Redesigning a minibinder against the LexA repressor

A protein surface that mixes exposed hydrocarbon with charged groups poses two chemical problems at once. A binder has to cover the nonpolar side chains, and it has to offer partners to the polar atoms it takes away from water. The site here, on the bacterial repressor LexA, was such a surface, with isoleucines and a tyrosine on strands beside a loop rich in aspartate.

The target sequence was MIKNLTSKQQKVLIYYENYIKSNGYAPTYQKAGDDLDISPSVVFSHIKNLEKKGYLVSSGKDKSVQLLSDSQSIPLIGEIACGVPISVYENFIDYIDIPKTMLKGGGNFYCLKAIGKSMINVGIDNGDFLIIRKQNDVNDGDIGVVVIGDYADDESATLKKIYHSSKSLILKPENDDFPTTIVTNGQIRGKLVGVIRNY

The starting binder, 81 residues long, was MSKDLPTLVLELENAKGGIQAIEVTFKSEKIKDKFEEKAEKIDKSQSPNKVINRAFDLLIEILGQIEITGYTDENGKVVLQ

A model of the two together, with the target as the first chain:
Amino acid sequence: MIKNLTSKQQKVLIYYENYIKSNGYAPTYQKAGDDLDISPSVVFSHIKNLEKKGYLVSSGKDKSVQLLSDSQSIPLIGEIACGVPISVYENFIDYIDIPKTMLKGGGNFYCLKAIGKSMINVGIDNGDFLIIRKQNDVNDGDIGVVVIGDYADDESATLKKIYHSSKSLILKPENDDFPTTIVTNGQIRGKLVGVIRNY
Amino acid sequence: MSKDLPTLVLELENAKGGIQAIEVTFKSEKIKDKFEEKAEKIDKSQSPNKVINRAFDLLIEILGQIEITGYTDENGKVVLQ
Repeated sequence: MIKNLTSKQQKVLIYYENYIKSNGYAPTYQKAGDDLDISPSVVFSHIKNLEKKGYLVSSGKDKSVQLLSDSQSIPLIGEIACGVPISVYENFIDYIDIPKTMLKGGGNFYCLKAIGKSMINVGIDNGDFLIIRKQNDVNDGDIGVVVIGDYADDESATLKKIYHSSKSLILKPENDDFPTTIVTNGQIRGKLVGVIRNY
Repeated sequence: MSKDLPTLVLELENAKGGIQAIEVTFKSEKIKDKFEEKAEKIDKSQSPNKVINRAFDLLIEILGQIEITGYTDENGKVVLQ
């Protein structure tokens, strides 16, 4: 549960989460400092503050950091609306803590906020947070993010149930008010693996 | 190739992105007949989007993987794959 972290503290925590996920062990304070462009003593200070706030434990020795969370922070990069261009946040990327059990199978994840009701028949509604595993393909019947458009103009993104046909993608909505469409220029950018709704 | 498999043209309501119609190929006349028999039961008084979505549901159920052999672009030009 992320609470009351400064922007700098959150950046350090996410760095350690990603490094340990990728490598299977914690970085040295020197390595972390080099990667974050701060001194090792500043890294150490951030680690002690994160420990006081309950995000990790450390003996104070190099490579001793262990994360206390059964969740993972993933970036909330924007909003997706059926049939319109994706709206990517211009300024600051927020992060959302996701239970690790929703992130099965490994890989890299990102989050989008759903706008509209094109997938209402599978329980996705306006304002839901969509947990997407970054990948270039999906199986038929999976729900995924597809980017459609030319390199020279705006690319639009949509969330649909996806079926393959030869060189085309069949993009099926889960709302009877929206049409099934077929595109020859679609690129799959991820698979929907979870949905989070705040009330 | 020149194989005469049975086909059906499915017109799409949404022409945005280019494709206005597709030609779906069936592995046999029997399978096409099965689709058409069930498709006659689709309520045609529904909106065109609902009718098309029900037709795709049925195609997926019967074929598993839909085989498209041609389509019509936004200019009305037939394009074969």

Every structure and outcome below was computed, with changes in binding taken from how a structure prediction model scored each variant's interface, and none was measured.

In the starting model, the binder's second helix lay across the site. Its N49 and N53 hydrogen bonded to the backbone of the target loop running from D176 to T180, while its R54 and D57 formed salt bridges with target D176 and K172. Binder F56 rested on target I170, T180 and I182, and binder I60 on target Y163. The binder's third strand made backbone hydrogen bonds to target S165. Each mutant was built from the running best and compared with it.

The first mutant, S45G, gave a large predicted gain. Neither serine nor glycine at this binder loop position touched the target steadily. Elsewhere, binder N53 settled against target P179, L63 reached target Y163 and E67 hydrogen bonded to target S166, while binder I66 lost its contacts. Glycine allows backbone angles that other residues resist, so it may have let the helix seat differently. This became the running best.

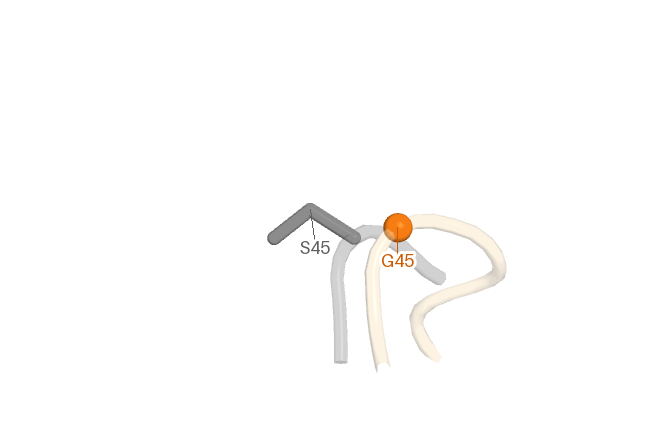
The binder's S45G replacement, with no target residue near enough to draw; close-ups show old side chains in gray, new ones in orange and target residues in blue. Each close-up shows one of several predicted models, with close polar atoms joined by dashes; the description keeps to bonds found in a majority of the models.

T7K made the design much less likely to bind, by the model. Binder T7, on the first strand, had no steady target contact, yet with lysine there the complex could not be placed reliably. The contacts did not explain this.

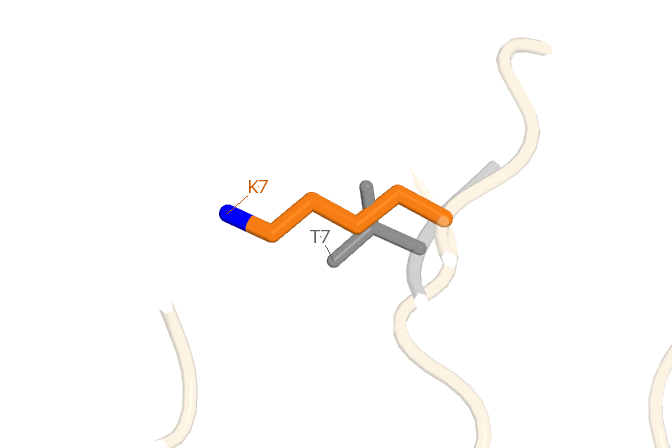
T7K on the binder, with no target residue in range.

L12A/N49D/D57H/I60L was far inferior by the score, and no dependable pose emerged. Binder N49 had hydrogen bonded to the backbone of target D177, and aspartate would bring a negative charge to that acidic loop. Histidine at 57 would give up the salt bridge with target K172. Binder I60 had leaned on target Y163, and L12 lay off the interface, but no single replacement could be blamed.

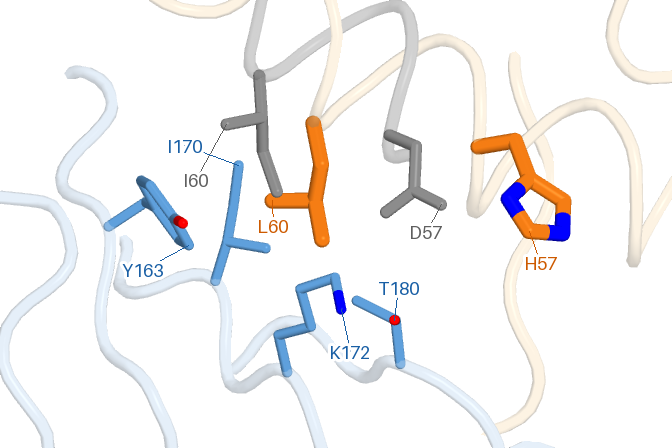
Binder I60L and D57H, overlaid on the earlier pose, with target Y163, I170, K172 and T180.

A large predicted loss followed L12R/I19L/N53S, whose placement was also uncertain. Binder N53 had hydrogen bonded to the backbone of target F178 and T180 and to the T180 side chain, a reach that the shorter serine probably could not match. The mutant also reshaped binder I19, which had touched target I182, and put a charge at the noncontacting position 12.

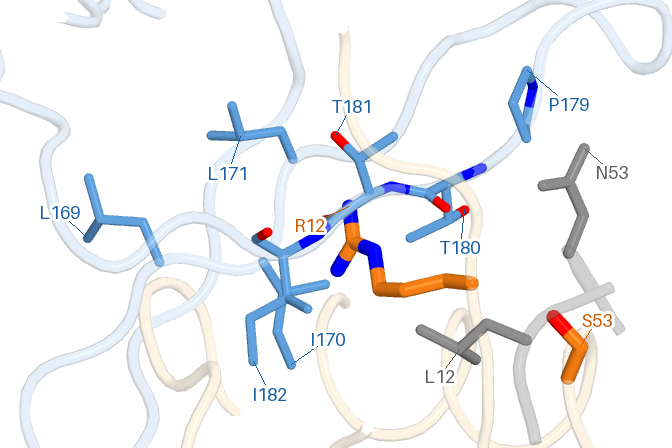
Binder N53S and L12R, overlaid on the earlier pose, near target I170, P179, T180 and I182.

K50R/N53L/R54M/L63A was expected to reduce affinity sharply. Binder K50 had lain against target D176, and arginine kept its charge. Leucine at 53 and methionine at 54, however, removed the groups behind the loop hydrogen bonds and the D176 salt bridge, while alanine shortened binder L63 beside target Y163. The model found no settled arrangement, plausibly because polar target atoms were left without partners.

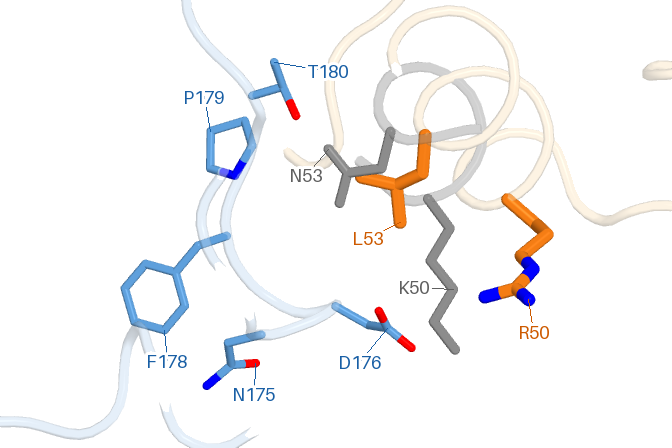
Binder N53L and K50R beside target N175, D176, F178, P179 and T180.

T7K/E40K/G64D was expected to enhance affinity greatly. None of these binder positions held a steady target contact before or after. Binder N53 gained a hydrogen bond to target D176 and N14 met target P179, while a few nonpolar contacts lapsed, including binder I19 on target I182. T7K had fared badly alone, so its effect apparently depended on its companions, though the contacts did not show how. All three replacements entered the running best.

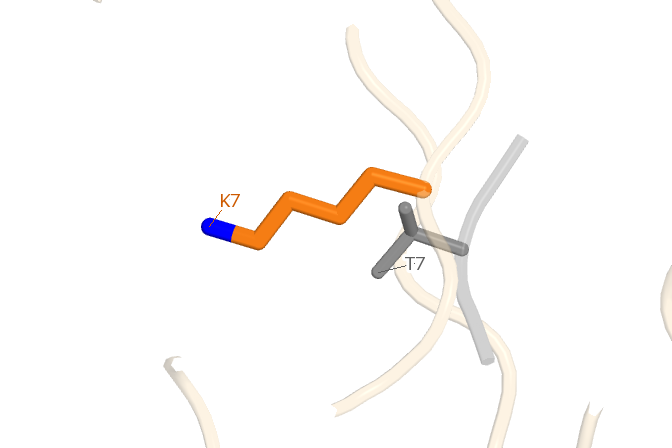
T7K in this combination, with no target residue close enough to show.

With Q20E/Y71V/E74Y, the model judged binding far less likely and offered no reliable pose. Binder Q20 had hydrogen bonded to the backbone of target I182, and glutamate, though similar in shape, lacks the amide's hydrogen bond donor. Binder Y71 had covered target I182 and T184, which valine would struggle to span. Either could have mattered, whereas binder E74 had made no steady contact.

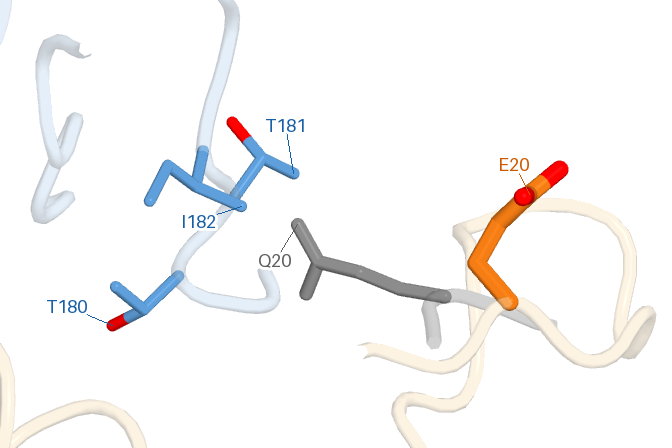
Binder Q20E, overlaid on the earlier pose, with target T180, T181 and I182.

N14M/Q20L/F56Q/E74H brought a large predicted loss. Binder F56 had pressed its ring against target I170 and T180, and glutamine would offer that patch a smaller, polar surface. Leucine at 20 also removed the side chain's ability to hydrogen bond, and binder N14 had touched target P179. Position 74 had been clear of the target. The new pose was too doubtful to separate these effects.

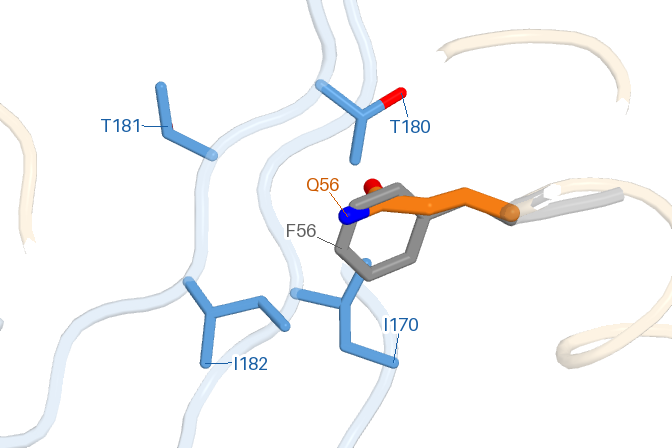
Binder F56Q with target I170, T180, T181 and I182.

By the score, N14L/Q20D/F56R was far inferior, and it could not be docked with confidence. Arginine at binder position 56 would put a charge on the nonpolar patch, near target K172, and aspartate at 20 was both shorter than glutamine and unable to donate a hydrogen bond. Since binder N14 changed too, the case for F56 and Q20 remained suggestive.

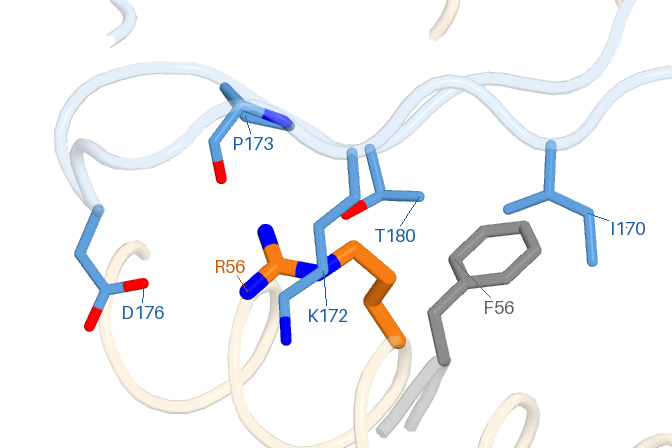
Binder F56R, overlaid on the earlier pose, with target I170, K172, P173, D176 and T180.

V24L/K27V/E29Q/G70K produced a clear predicted gain. None of the four binder positions contacted the target steadily, with either old or new side chains. Binder I22 picked up target I182, I68 regained target I170, and V79 formed a backbone hydrogen bond to target T184. In exchange, binder N14 and E67 lost contacts, and I68 lost its backbone bond to target S165. The binder's sheet may have shifted to cover the isoleucines better. This mutant became the running best.

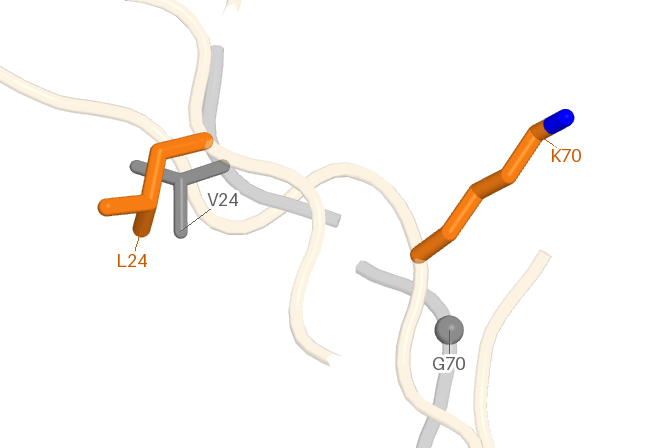
Binder V24L and G70K, with no target residue near enough to draw.

The reversal L24V left predicted binding about the same. Binder position 24, on the second strand, stayed off the target, although binder I22 lost touch with target I182. Neither L24 nor that contact seemed necessary for the preceding gain. The running best kept leucine.

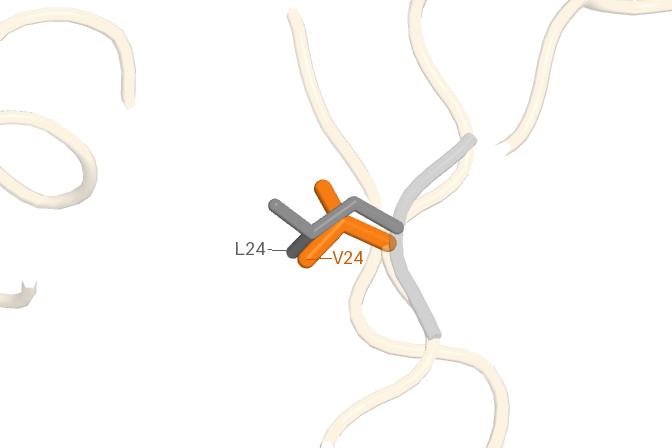
L24V on the binder, with no target residue in range.

N53L, on its own, made binding much less likely by the model. Binder N53 had hydrogen bonded to target D176 and T180 and to the backbone of F178 and T180, and with leucine the pose became unreliable. Leucine is close to asparagine in size but can neither donate nor accept a side-chain hydrogen bond. This pointed to the amide itself, and the earlier serine mutant was consistent with a need for its reach as well as its polarity.

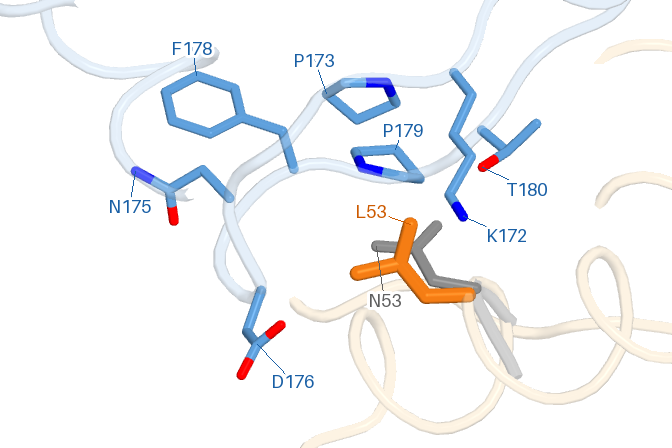
Binder N53L among target K172, P173, N175, D176, F178, P179 and T180.

K50M made no appreciable difference to the score. Methionine at binder position 50 rested on target D176 just as lysine had. The contact therefore seemed to rely on the length of the side chain more than its charge, perhaps because binder R54 already supplied the salt bridge. Lysine was retained.

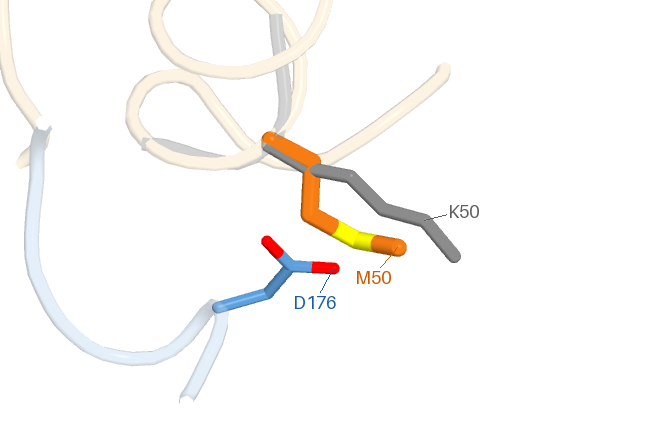
Binder K50M next to target D176.

Affinity was expected to fall steeply with N53W/F56L/L63R/I68V, which yielded no trustworthy pose. Tryptophan put a bulky ring where the binder's amide had fitted the target loop. Leucine at 56 and valine at 68 trimmed side chains that had covered target I170 and I182, and arginine displaced the leucine on target Y163. Losing N53 may have been enough, so the others could not be judged.

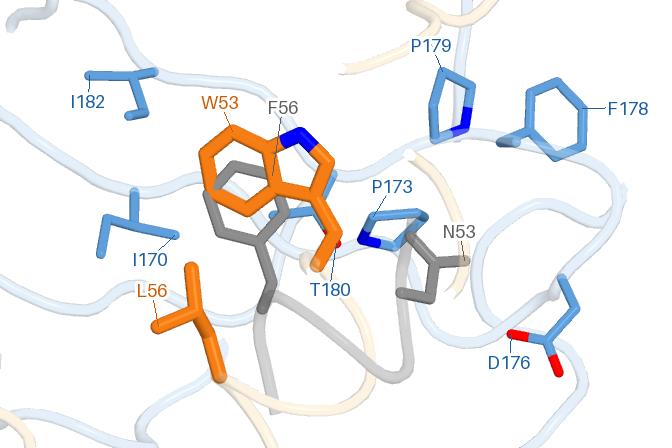
Binder N53W and F56L, overlaid on the earlier pose, with target I170, D176, F178, T180 and I182.

L5N/K30E/E36V/N75D was about as likely to bind as the running best, by the model. These binder positions, in loops and the first helix, had no steady target contact before or after. Even a charge reversal was tolerated in this set, which was not carried forward.

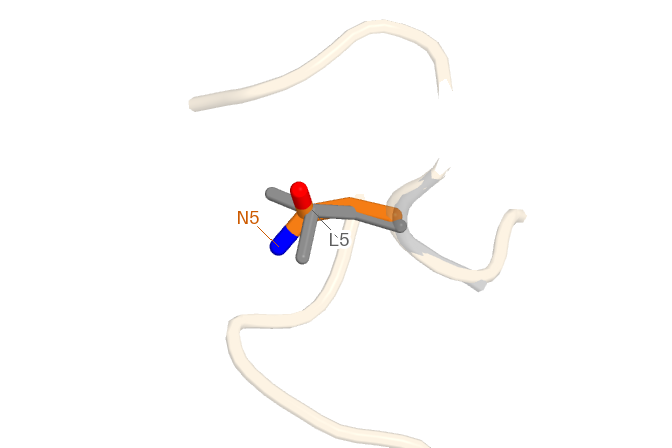
L5N on the binder, with no target residue close enough to show.

Predicted binding held level with G45S/S47K/L59I/D64G. Binder S47 had grazed target D176, and lysine merely grazed D177. Isoleucine at 59 brushed target I170, and binder I22 slipped off target I182. Positions 45 and 64 stayed clear of the target, and restoring their original residues carried no net cost in this company, although S45G had once brought a large predicted gain. The running best stood.

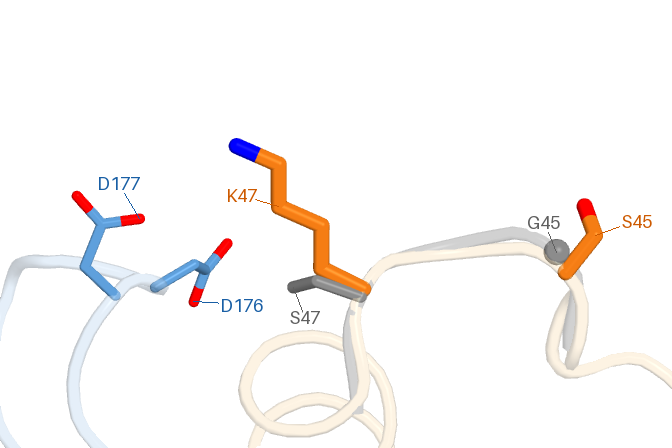
Binder S47K and G45S with target D176 and D177.

S47V/D57Y/I60F/Y71M scored as far inferior, with no secure placement. Tyrosine at binder position 57 removed the charge that had paired with target K172, and phenylalanine at 60 may have crowded target Y163. Binder Y71 also gave up the ring that had lain on target I182, while S47 had been only marginally involved. The shares of the loss were unresolved.

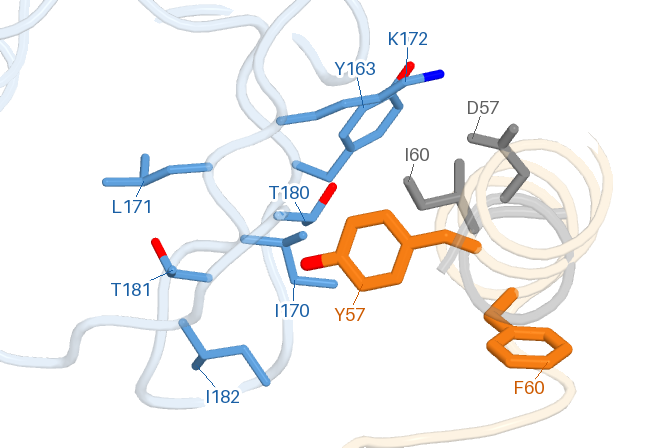
Binder I60F and D57Y, overlaid on the earlier pose, near target Y163, I170, K172 and I182.

I60L/L63I/I68K/L80F ended in a large predicted loss and an uncertain pose. Binder I68 had nestled against target S165, I170 and I182, where burying a lysine would probably be costly. The other replacements stayed nonpolar but altered the shapes that had met target Y163, at positions 60 and 63, and target T184, at position 80.

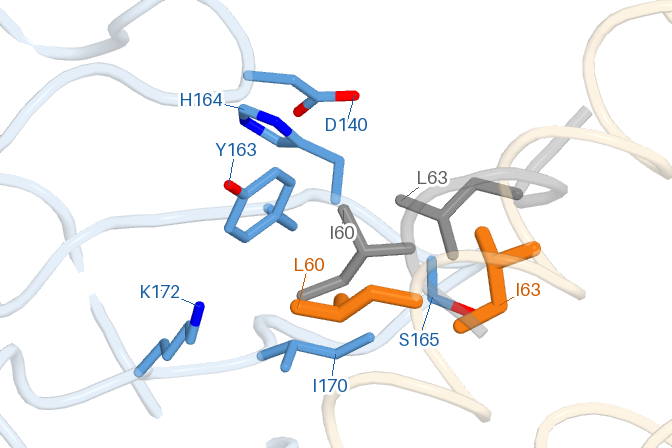
Binder I60L and L63I near target Y163, H164, S165 and I170.

The best design overall was the tenth mutant, which carried T7K/V24L/K27V/E29Q/E40K/S45G/G64D/G70K relative to the start. It was far more likely to bind, by the model, and its interface was predicted with confidence. None of its replacements touched the target steadily, so the gains were presumably indirect.

Its sequence was MSKDLPKLVLELENAKGGIQAIELTFVSQKIKDKFEEKAKKIDKGQSPNKVINRAFDLLIEILDQIEITKYTDENGKVVLQ

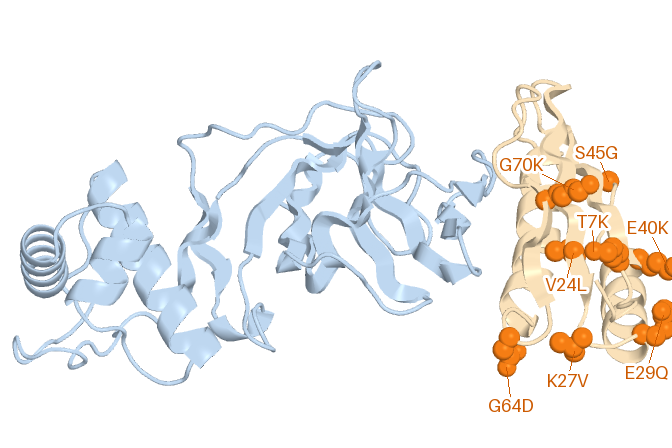
The final complex, with the target in pale blue, the binder in pale orange and side chains that differ from the start as orange spheres.

For this target, the predictions favored a helix presenting polar side chains to the loop from D176 to T180. The firmest evidence was for asparagine at binder position 53, where leucine alone caused a large predicted loss. Around it, the favored designs kept N49 and Q20 as amides for the target backbone, R54 as a positive partner for target D176, and D57 as a negative partner for target K172. Binder position 50 accepted lysine or methionine.

The predictions also favored nonpolar cover, with binder F56, I68 and Y71 over the patch formed by target I170 and I182, binder I60 and L63 on target Y163, and binder V79 and L80 on target T184. Apart from positions 50 and 53, these preferences rested on modelled contacts or combined replacements and were less certain. Mutants that stripped the amides or salt bridges, or put charge on the nonpolar patch, fared badly in the model. The room for predicted improvement lay outside the contact surface, where a replacement's effect could depend on the rest of the sequence.